The target is a DUF1488 domain-containing protein from Methylobacterium.

Target sequence: MPLAHNRFDDPHIDRATSEHIRFSMTDGQRIVAGRVPIAALRARFDGSDADALALYGRCREAVEAAASRKFDRVGAPDAMVDLDTEDLAGDAA

Starting antibody Fv, with heavy and light chains each numbered sequentially: VH: QVQLVQSGAEVKKPGSSVKVSCKASGGNFSYFISHWVRQAPGQGLEYLGYILPILDYVNYNEKFKGRVTITADKSTSTAYMELSSLRSEDTAVYYCARTAFGPGDDSIDYWGQGTMVTVSS VL: DVVMTQSPLSLPVTLGQPASISCRSSQSLVDSGGNTYLYWFQQRPGQSPRRLIYKVSNRDSGVPDRFSGSGSGTDFTLKISRVEAEDVGVYYCMQDLKRNFTFGQGTKLEIK

Here is the predicted structure of the unmutated complex.
């Protein structure tokens, strides 16, 4: 099942790194955690926003689409889809 | 297949606290959303909040002004709701419920049997 | 908060006749993807609520086809084409577009 938006969760800054946004999605049977570097968002989506969560909010659909594609290819080891800059490739907004 | 079994009825004095449990079977508790809803005698349904155990994320109805605490124990597949500073108007049946995940739906589908909490002096 | 207003609050119906329950939300229940987060629950006397209709018009498994839901935006309707004795109970609409779930006041359906 492709991943879909989890409307029962909020994105947040990863407390362990302070350099990632944590989010979650669902495949219709479970919740799958996702993570994306803030720097990757700024580089890919021309982010001038001071607030990383605001930038994520503008880019959410594109980030979730990238997470869904990666999940289809490699699944979610340890229930995590860990995105990098290459995963965000292409114009999405 | 999924069952939600709640703890038994309780009688409490004003000013005390109550903690209601909801044990889930038949599913993966860590990945489901557990909701709490109450119903005063002869009245409608009132939402209290939910927990998403895998993320330890809780969302509360603001009306309860920090009186409600929702927790979960993934190892026992049990959700808990604690209501403090009880008043007589907190007398109600307290329900746990969960969100089913499946194609095309993402809303509450299974309810526990309810737990009557009576607050009287 | 999204306020859900049901009418009527009490609905006496002759057996075999249709029934109609209205639910109005204080704001649109439609998200950017076109989904409408409006649900109907039935609570028979002495029982826990059960879901009847999800996302406006979709009947849950095991719900008789005499139940139908319709509406859009802020105005919604639950209809029972021919009321049967087992339909006695209280009906609630609910929204969960935002995570601050709210219910209508309930409509008590009874056989007169």
């Amino acid at each position: 099942m492709p991943l879909a938006h989890n409307r029962f969760d909020d994105p947040h800054i990863d407390r362990a790194t302070s350099e990632h946004i944590r989010f979650s999605m669902t495949d219709g049977q479970r919740i799958v955690a996702g993570r994306v570097p803030i720097a990757a968002l700024r580089a890919r989506f021309d982010g001038s926003d001071a607030d990383a969560l605001a930038l994520y909010g503008r880019c959410r659909e594109a980030v979730e689409a990238a997470a869904s594609r990666k999940f289809d290819r490699v699944g979610a080891p340890d229930a995590m889809v860990d995105l990098d800059t290459e995963d965000l490739a292409g114009d999405a907004a | 297949q999924v069952q939600l079994v709640q703890s038994g009825a309780e009688v409490k004095k004003p000013g005390s606290s109550v903690k209601v449990s909801c044990k889930a079977s038949g599913g993966n508790f860590s990945y489901f959303i557990s909701h709490w809803v109450r119903q005063a005698p002869g009245q409608g349904l009132e939402y209290l909040g939910y927990i998403l155990p895998i993320l330890d994320y809780v969302n509360y109805n603001e009306k309860f002004k920090g009186r409600v605490t929702i927790t979960a124990d993934k190892s026992t597949s049990t959700a808990y709701m604690e209501l403090s500073s009880l008043r007589s108007e907190d007398t109600a049946v307290y329900y746990c419920a969960r969100t089913a995940f499946g194609p095309g739906d993402d809303s509450i589908d299974y309810w526990g049997q309810g737990t009557m909490v009576t607050v009287s002096s | 908060d999204v306020v859900m207003t049901q009418s009527p609050l009490s609905l006496p119906v002759t057996l075999g006749q249709p029934a109609s329950i209205s639910c109005r939300s204080s704001q649109s229940l439609v998200d950017s993807g076109g989904n409408t987060y409006l649900y109907w629950f039935q609570q028979r006397p002495g029982q826990s609520p059960r879901r009847l209709i999800y996302k406006v018009s979709n009947r849950d498994s095991g719900v008789p086809d005499r139940f139908s839901g319709s509406g859009s935006g802020t105005d919604f309707t639950l209809k029972i084409s021919r009321v049967e004795a087992e339909d006695v109970g209280v009906y609630y609409c609910m929204q969960d577009l935002k995570r601050n779930f709210t219910f209508g006041q309930g409509t008590k359906l009874e056989i007169k």

All structures and outcomes here are computed predictions, without experimental confirmation.

With isoleucine in place of heavy Tyr31, leucine in place of heavy Tyr50 and alanine in place of light Tyr37, the predicted outcome for target engagement is a large loss. In the parent, the best design so far, these tyrosines respectively rest on target Arg30, hydrogen-bond to the target Phe8 backbone and lie against target Arg7. The mutant has no reliable pose to show which matters most.

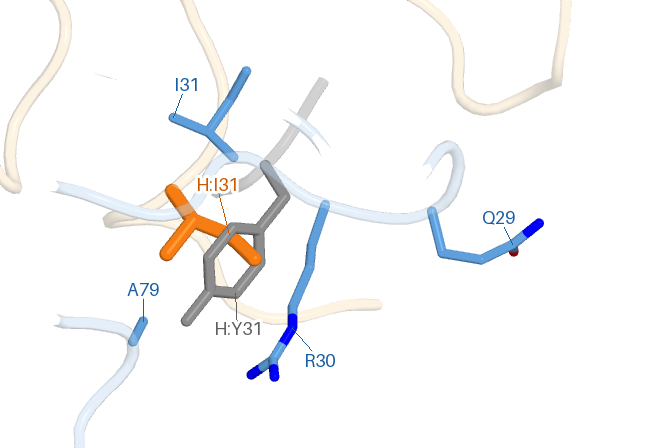
Isoleucine in place of heavy Tyr31 near target Arg30 and Ile31, with the old side chain gray, the new orange and target residues blue. The close-ups each come from a single predicted structure, whose polar contacts are dashed; the description keeps to bonds found in a majority of the models.

Per the model, tyrosine in place of heavy Phe32 with serine in place of heavy Tyr50 probably impairs recognition severely. Heavy Phe32 only grazes target Gln29, so the likelier cause is that serine is too short to reach the target Phe8 backbone, though the pose is uncertain.

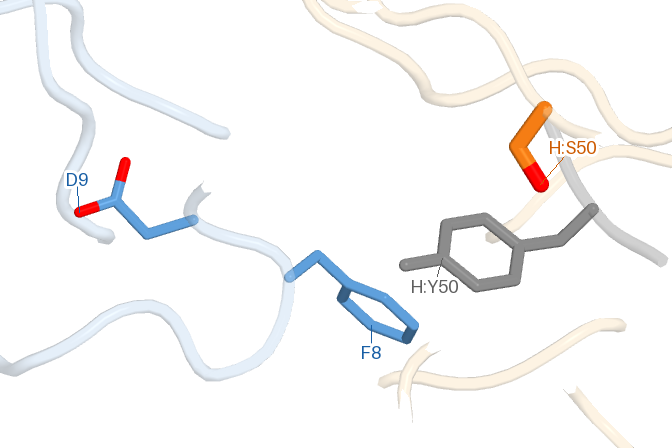
Serine in place of heavy Tyr50, near target Phe8 and Asp9.

Arginine in place of heavy Tyr50 with asparagine in place of light Leu97 yields a binder predicted to equal the parent. The arginine merely brushes target Phe8, and the asparagine gives up a faint contact with target Arg7. A new hydrogen bond from heavy Asn59 to target Asp10 may offset the lost tyrosine bond. The parent stays.

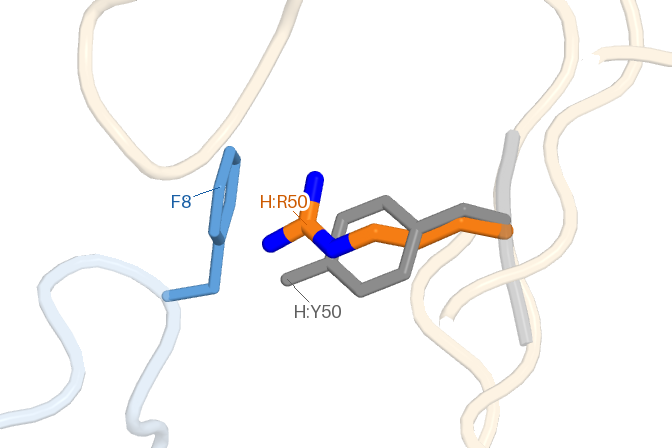
Arginine in place of heavy Tyr50 near target Phe8, with the parent overlaid on the mutant's pose.

Per the model, leucine in place of light Tyr37 probably does not alter affinity. Both side chains lie against target Arg7, suggesting that the ring is dispensable. The replacement is not kept.

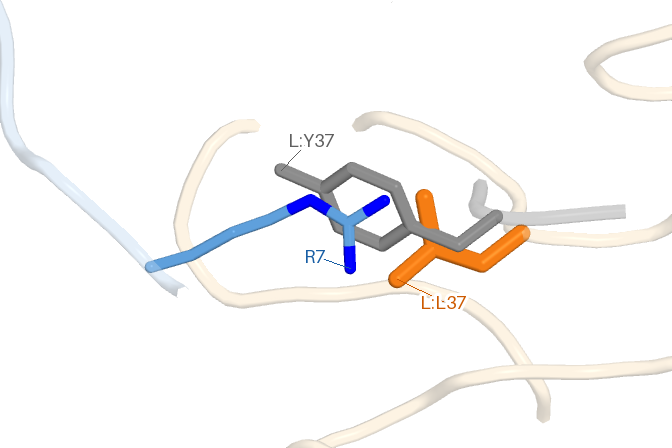
Leucine in place of light Tyr37, near target Arg7.

Against the parent, proline in place of heavy Tyr57 with tyrosine in place of heavy Phe101 likely loses on predicted binding. Proline cannot reproduce the hydrogen bond to target Asp10, and an added hydroxyl may disturb the ring's fit against target Thr26 and Ile31. No dependable pose settles the cause.

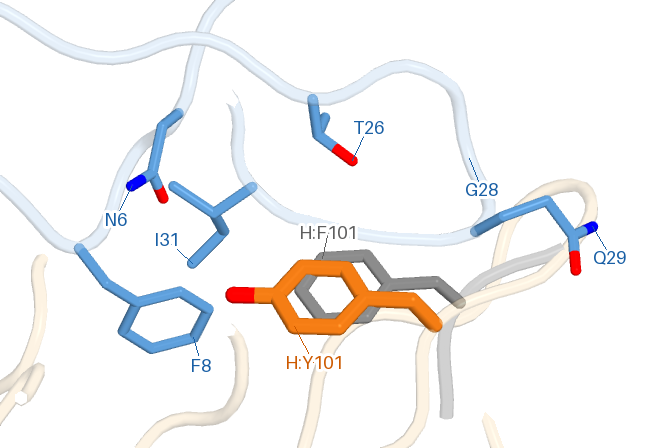
Tyrosine in place of heavy Phe101, near target Thr26, Gly28, Gln29 and Ile31.

The modelled outcome of aspartate in place of heavy Tyr50 with phenylalanine in place of heavy Leu55 is a large loss. The mutant cannot be placed reliably, but it may bury a charge beside target Phe8 or crowd target Ser24, where the leucine rests.

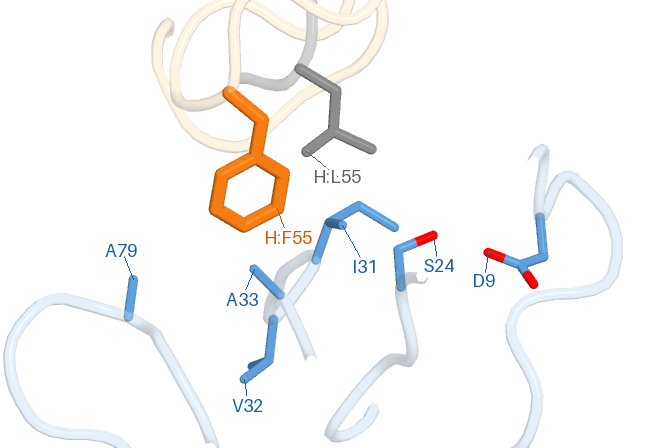
Phenylalanine in place of heavy Leu55, near target Asp9, Ser24 and Ile31.

Per the model, lysine in place of heavy Leu52 with threonine in place of heavy Leu55 probably impairs recognition greatly. The leucines touch target Ile31 and Ser24, respectively. Charged lysine plausibly suits the nonpolar Ile31 poorly, although no clear pose emerges.

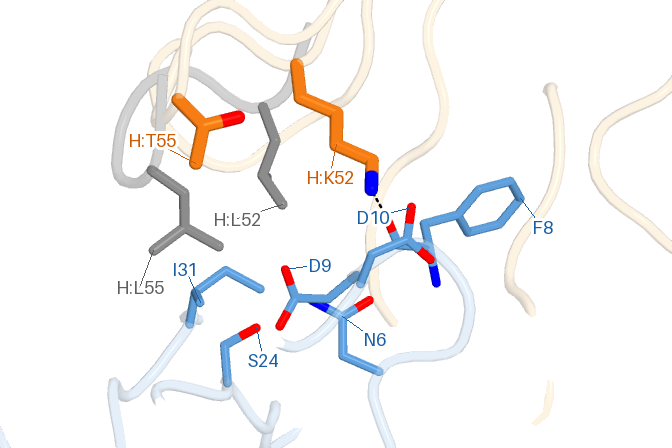
Lysine and threonine in place of heavy Leu52 and Leu55, near target Phe8, Ser24 and Ile31.

Phenylalanine in place of heavy Leu52, arginine in place of heavy Asp106 and serine in place of light Arg99 yield a binder predicted to be looser. The pose is uncertain, but the new residues add bulk beside target Ile31 and cannot keep the salt bridges from heavy Asp106 to target Arg7 and from light Arg99 to target Asp10.

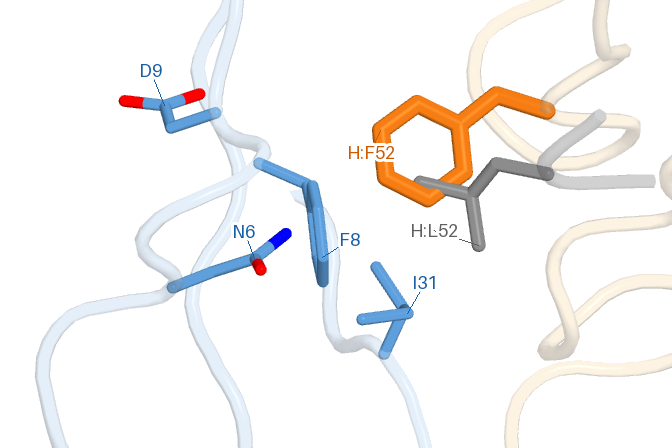
Phenylalanine in place of heavy Leu52, near target Phe8 and Ile31.

Per the model, serine in place of heavy Leu55 probably boosts affinity. Where leucine leans on target Ser24, serine hydrogen-bonds to target Asp9, and heavy Leu52 and Tyr57 also settle against that aspartate. A small hydroxyl side chain seems to suit this acidic spot. This mutant becomes the parent.

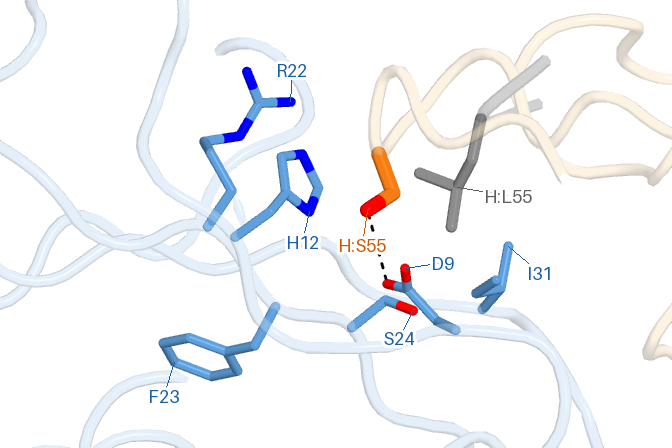
Serine in place of heavy Leu55, near target Asp9, His12 and Ser24.

Against the new parent, arginine in place of heavy Ser55 with tyrosine in place of light Arg99 likely loses heavily on predicted binding. The new arginine forms a salt bridge with target Asp9 and a hydrogen bond to His12. The tyrosine, however, abandons the salt bridge to target Asp10 and the bonds to the nearby backbone. This exchange does not readily explain so large a drop.

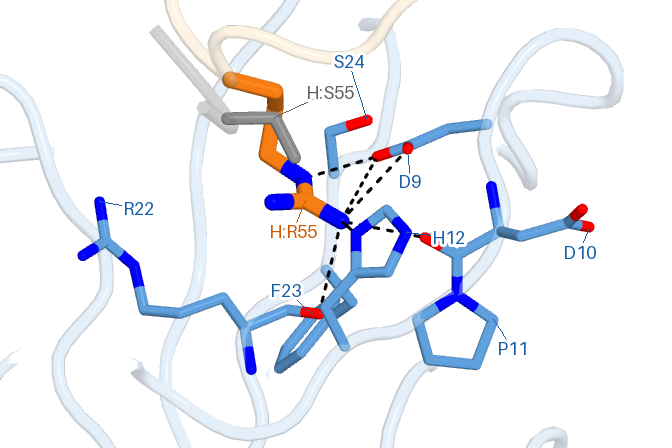
Arginine in place of heavy Ser55, near target Asp9, His12 and Arg22.

For methionine in place of heavy Tyr57, asparagine in place of heavy Phe101 and tyrosine in place of light Phe101, the computed outcome is a large loss. With no trustworthy pose, possible causes include losing the hydrogen bond to target Asp10, removing the ring from target Ile31 and adding a hydroxyl beside target Phe8.

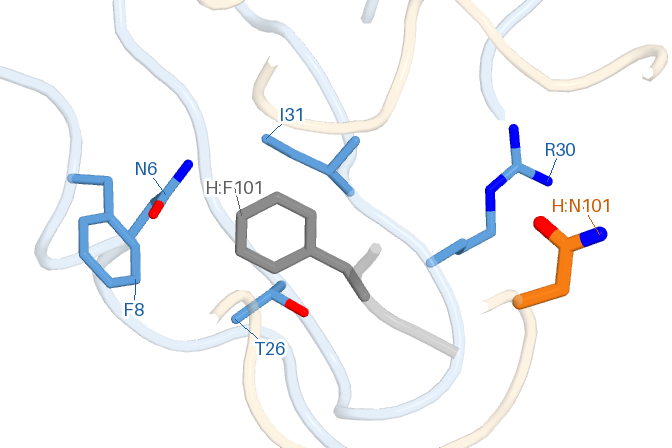
Asparagine in place of heavy Phe101, overlaid on the parent's pose near target Arg30 and Ile31.

Per the model, tryptophan, lysine and threonine in place of heavy Tyr50, Leu52 and Ser55 probably impair recognition severely. The parent's residues hold target Phe8, Asp9 and Ile31. Lysine near Ile31 is again suspect, but it is not tested alone and the pose is unresolved.

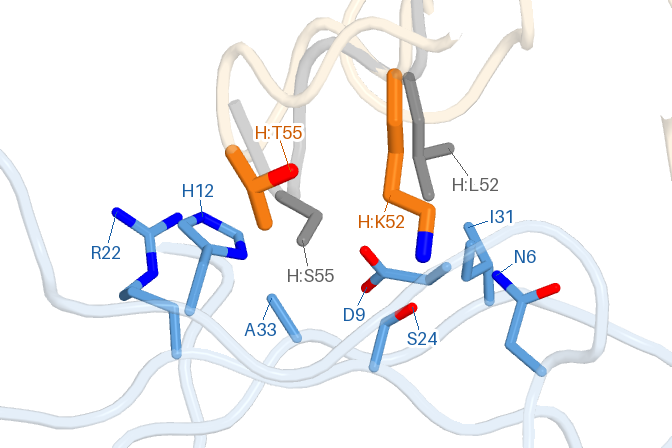
Lysine and threonine in place of heavy Leu52 and Ser55, overlaid on the parent's pose near target Asp9 and Ile31.

Asparagine in place of heavy Ile54 with serine in place of light Tyr37 is expected to yield a looser binder. Heavy position 54 trades nonpolar contact with target Ile31 and Ala33 for a backbone hydrogen bond to target Arg22, while the serine scarcely reaches target Arg7. Heavy Ser55 also releases target Asp9, and new bonds from heavy Asp56 apparently fail to compensate.

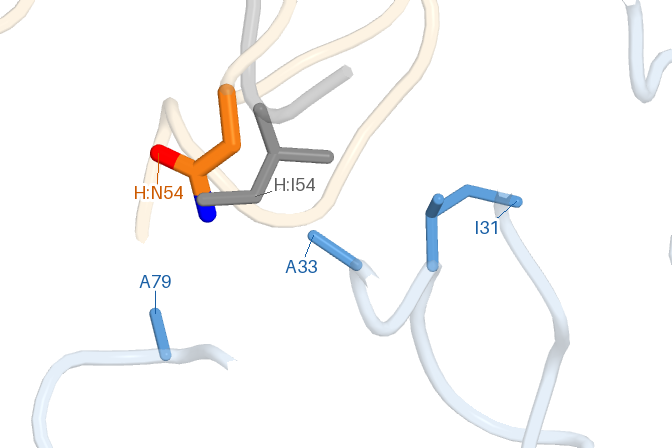
Asparagine in place of heavy Ile54, near target Ile31, Ala33 and Ala79.

Per the model, glutamines in place of light Tyr39 and Asp96, with tryptophan in place of light Arg99, probably do not alter affinity. The light chain's salt bridges to target Arg7 and Asp10 vanish, perhaps balanced by a new one between heavy Asp56 and target Arg15. The parent is retained.

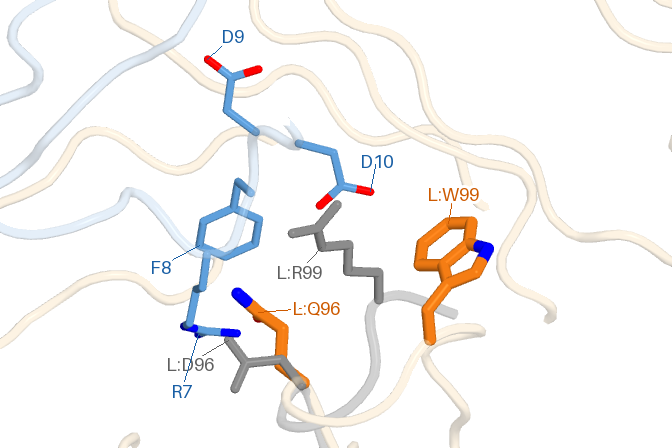
Tryptophan and glutamine in place of light Arg99 and Asp96, near target Arg7, Phe8 and Asp10.

Against the parent, serine in place of light Phe101 likely ties on predicted binding. The ring's contact with target Phe8 disappears, while heavy Asp56 pairs with target Arg15 and heavy Tyr57 meets target His12. The ring appears expendable, but the parent stands.

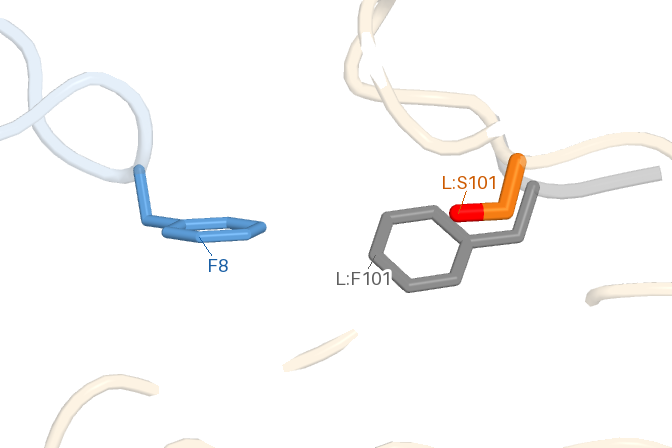
Serine in place of light Phe101, near target Phe8.

With asparagine in place of heavy Tyr31, isoleucine in place of heavy Leu52 and leucine in place of light Tyr37, the predicted outcome is a large improvement. Where tyrosine rests against target Ile31, asparagine hydrogen-bonds to its backbone. Isoleucine shifts from target Ile31 to Phe8 while keeping Asp9, and leucine only skims target Arg7. That leucine is neutral alone in the earlier parent, so the heavy replacements are the likelier contributors, though neither is isolated. All three carry forward.

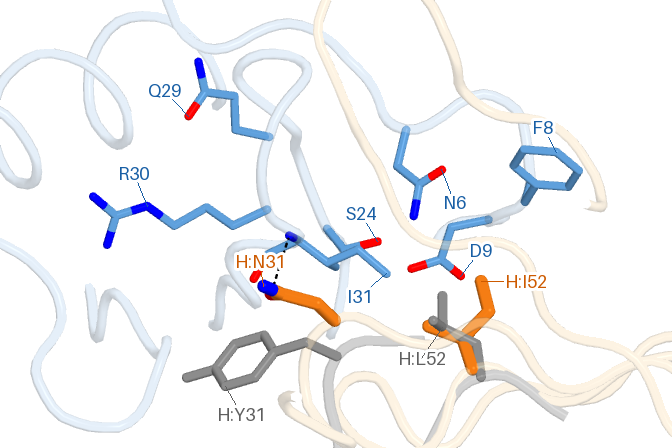
Isoleucine and asparagine in place of heavy Leu52 and Tyr31, near target Phe8, Arg30 and Ile31.

Per the model, tyrosine in place of heavy Asp106 with valine in place of light Arg99 probably impairs recognition. Tyrosine lies against target Phe8 and Thr26, and valine finds no lasting contact. The new packing apparently cannot repay the lost salt bridges to target Arg7 and Asp10.

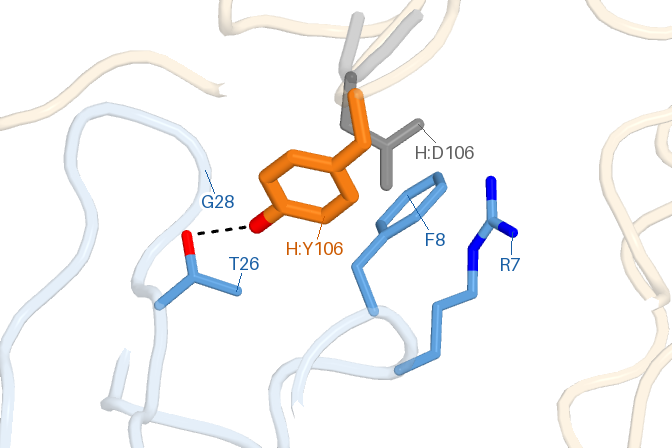
Tyrosine in place of heavy Asp106, near target Arg7, Phe8 and Thr26.

Asparagine in place of light Leu37 with proline in place of light Asn100 yields a binder predicted to be tighter. The new asparagine turns a glancing contact with target Arg7 into a hydrogen bond, although light Lys55 now brings a like charge close by. Light position 100 has no stable target contact before or after, but proline may stiffen its loop. Both replacements are kept.

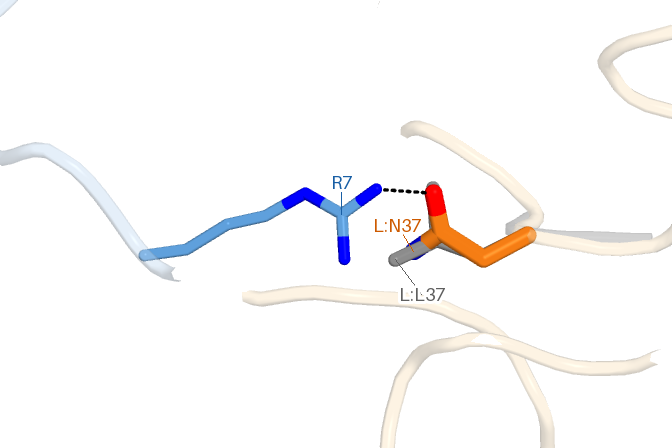
Asparagine in place of light Leu37, near target Arg7.

This mutant ranks best overall, with a confidently modelled interface and predicted binding far better than the start. It carries heavy Asn31, Ile52 and Ser55, and light Asn37 and Pro100.

Final sequence: VH: QVQLVQSGAEVKKPGSSVKVSCKASGGNFSNFISHWVRQAPGQGLEYLGYIIPISDYVNYNEKFKGRVTITADKSTSTAYMELSSLRSEDTAVYYCARTAFGPGDDSIDYWGQGTMVTVSS VL: DVVMTQSPLSLPVTLGQPASISCRSSQSLVDSGGNTNLYWFQQRPGQSPRRLIYKVSNRDSGVPDRFSGSGSGTDFTLKISRVEAEDVGVYYCMQDLKRPFTFGQGTKLEIK

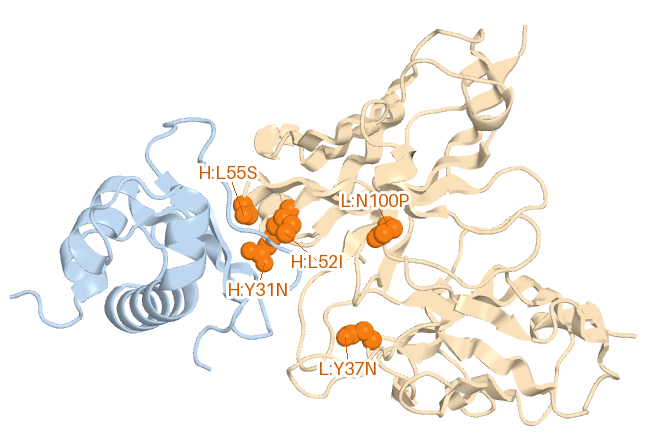
The final complex, with the target pale blue, the binder pale orange and side chains that differ from the start as orange spheres.

The predictions favor a binder that covers target Phe8 and Ile31 with nonpolar and aromatic side chains, here heavy Ile33, Tyr50, Ile52, Ile54 and Phe101. Around that core they favor compact hydrogen-bonding residues: heavy Ser55 for target Asp9, heavy Asn31 for the target Ile31 backbone and light Asn37 for target Arg7. Only the serine's benefit is seen in isolation. The charged rim is matched by heavy Asp106 and light Asp96 at target Arg7, light Arg99 and heavy Tyr57 at target Asp10, and heavy Asp56 at target Arg15.

The light chain appears more forgiving, since its salt bridges or its Phe101 ring can go when other contacts form. Judging from combined replacements, the predictions disfavor removing heavy Asp106 and light Arg99 together, lysine at heavy 52, bulky residues at heavy 55, more polar ones at heavy 54 or 101, and most departures from tyrosine at heavy 50 and 57.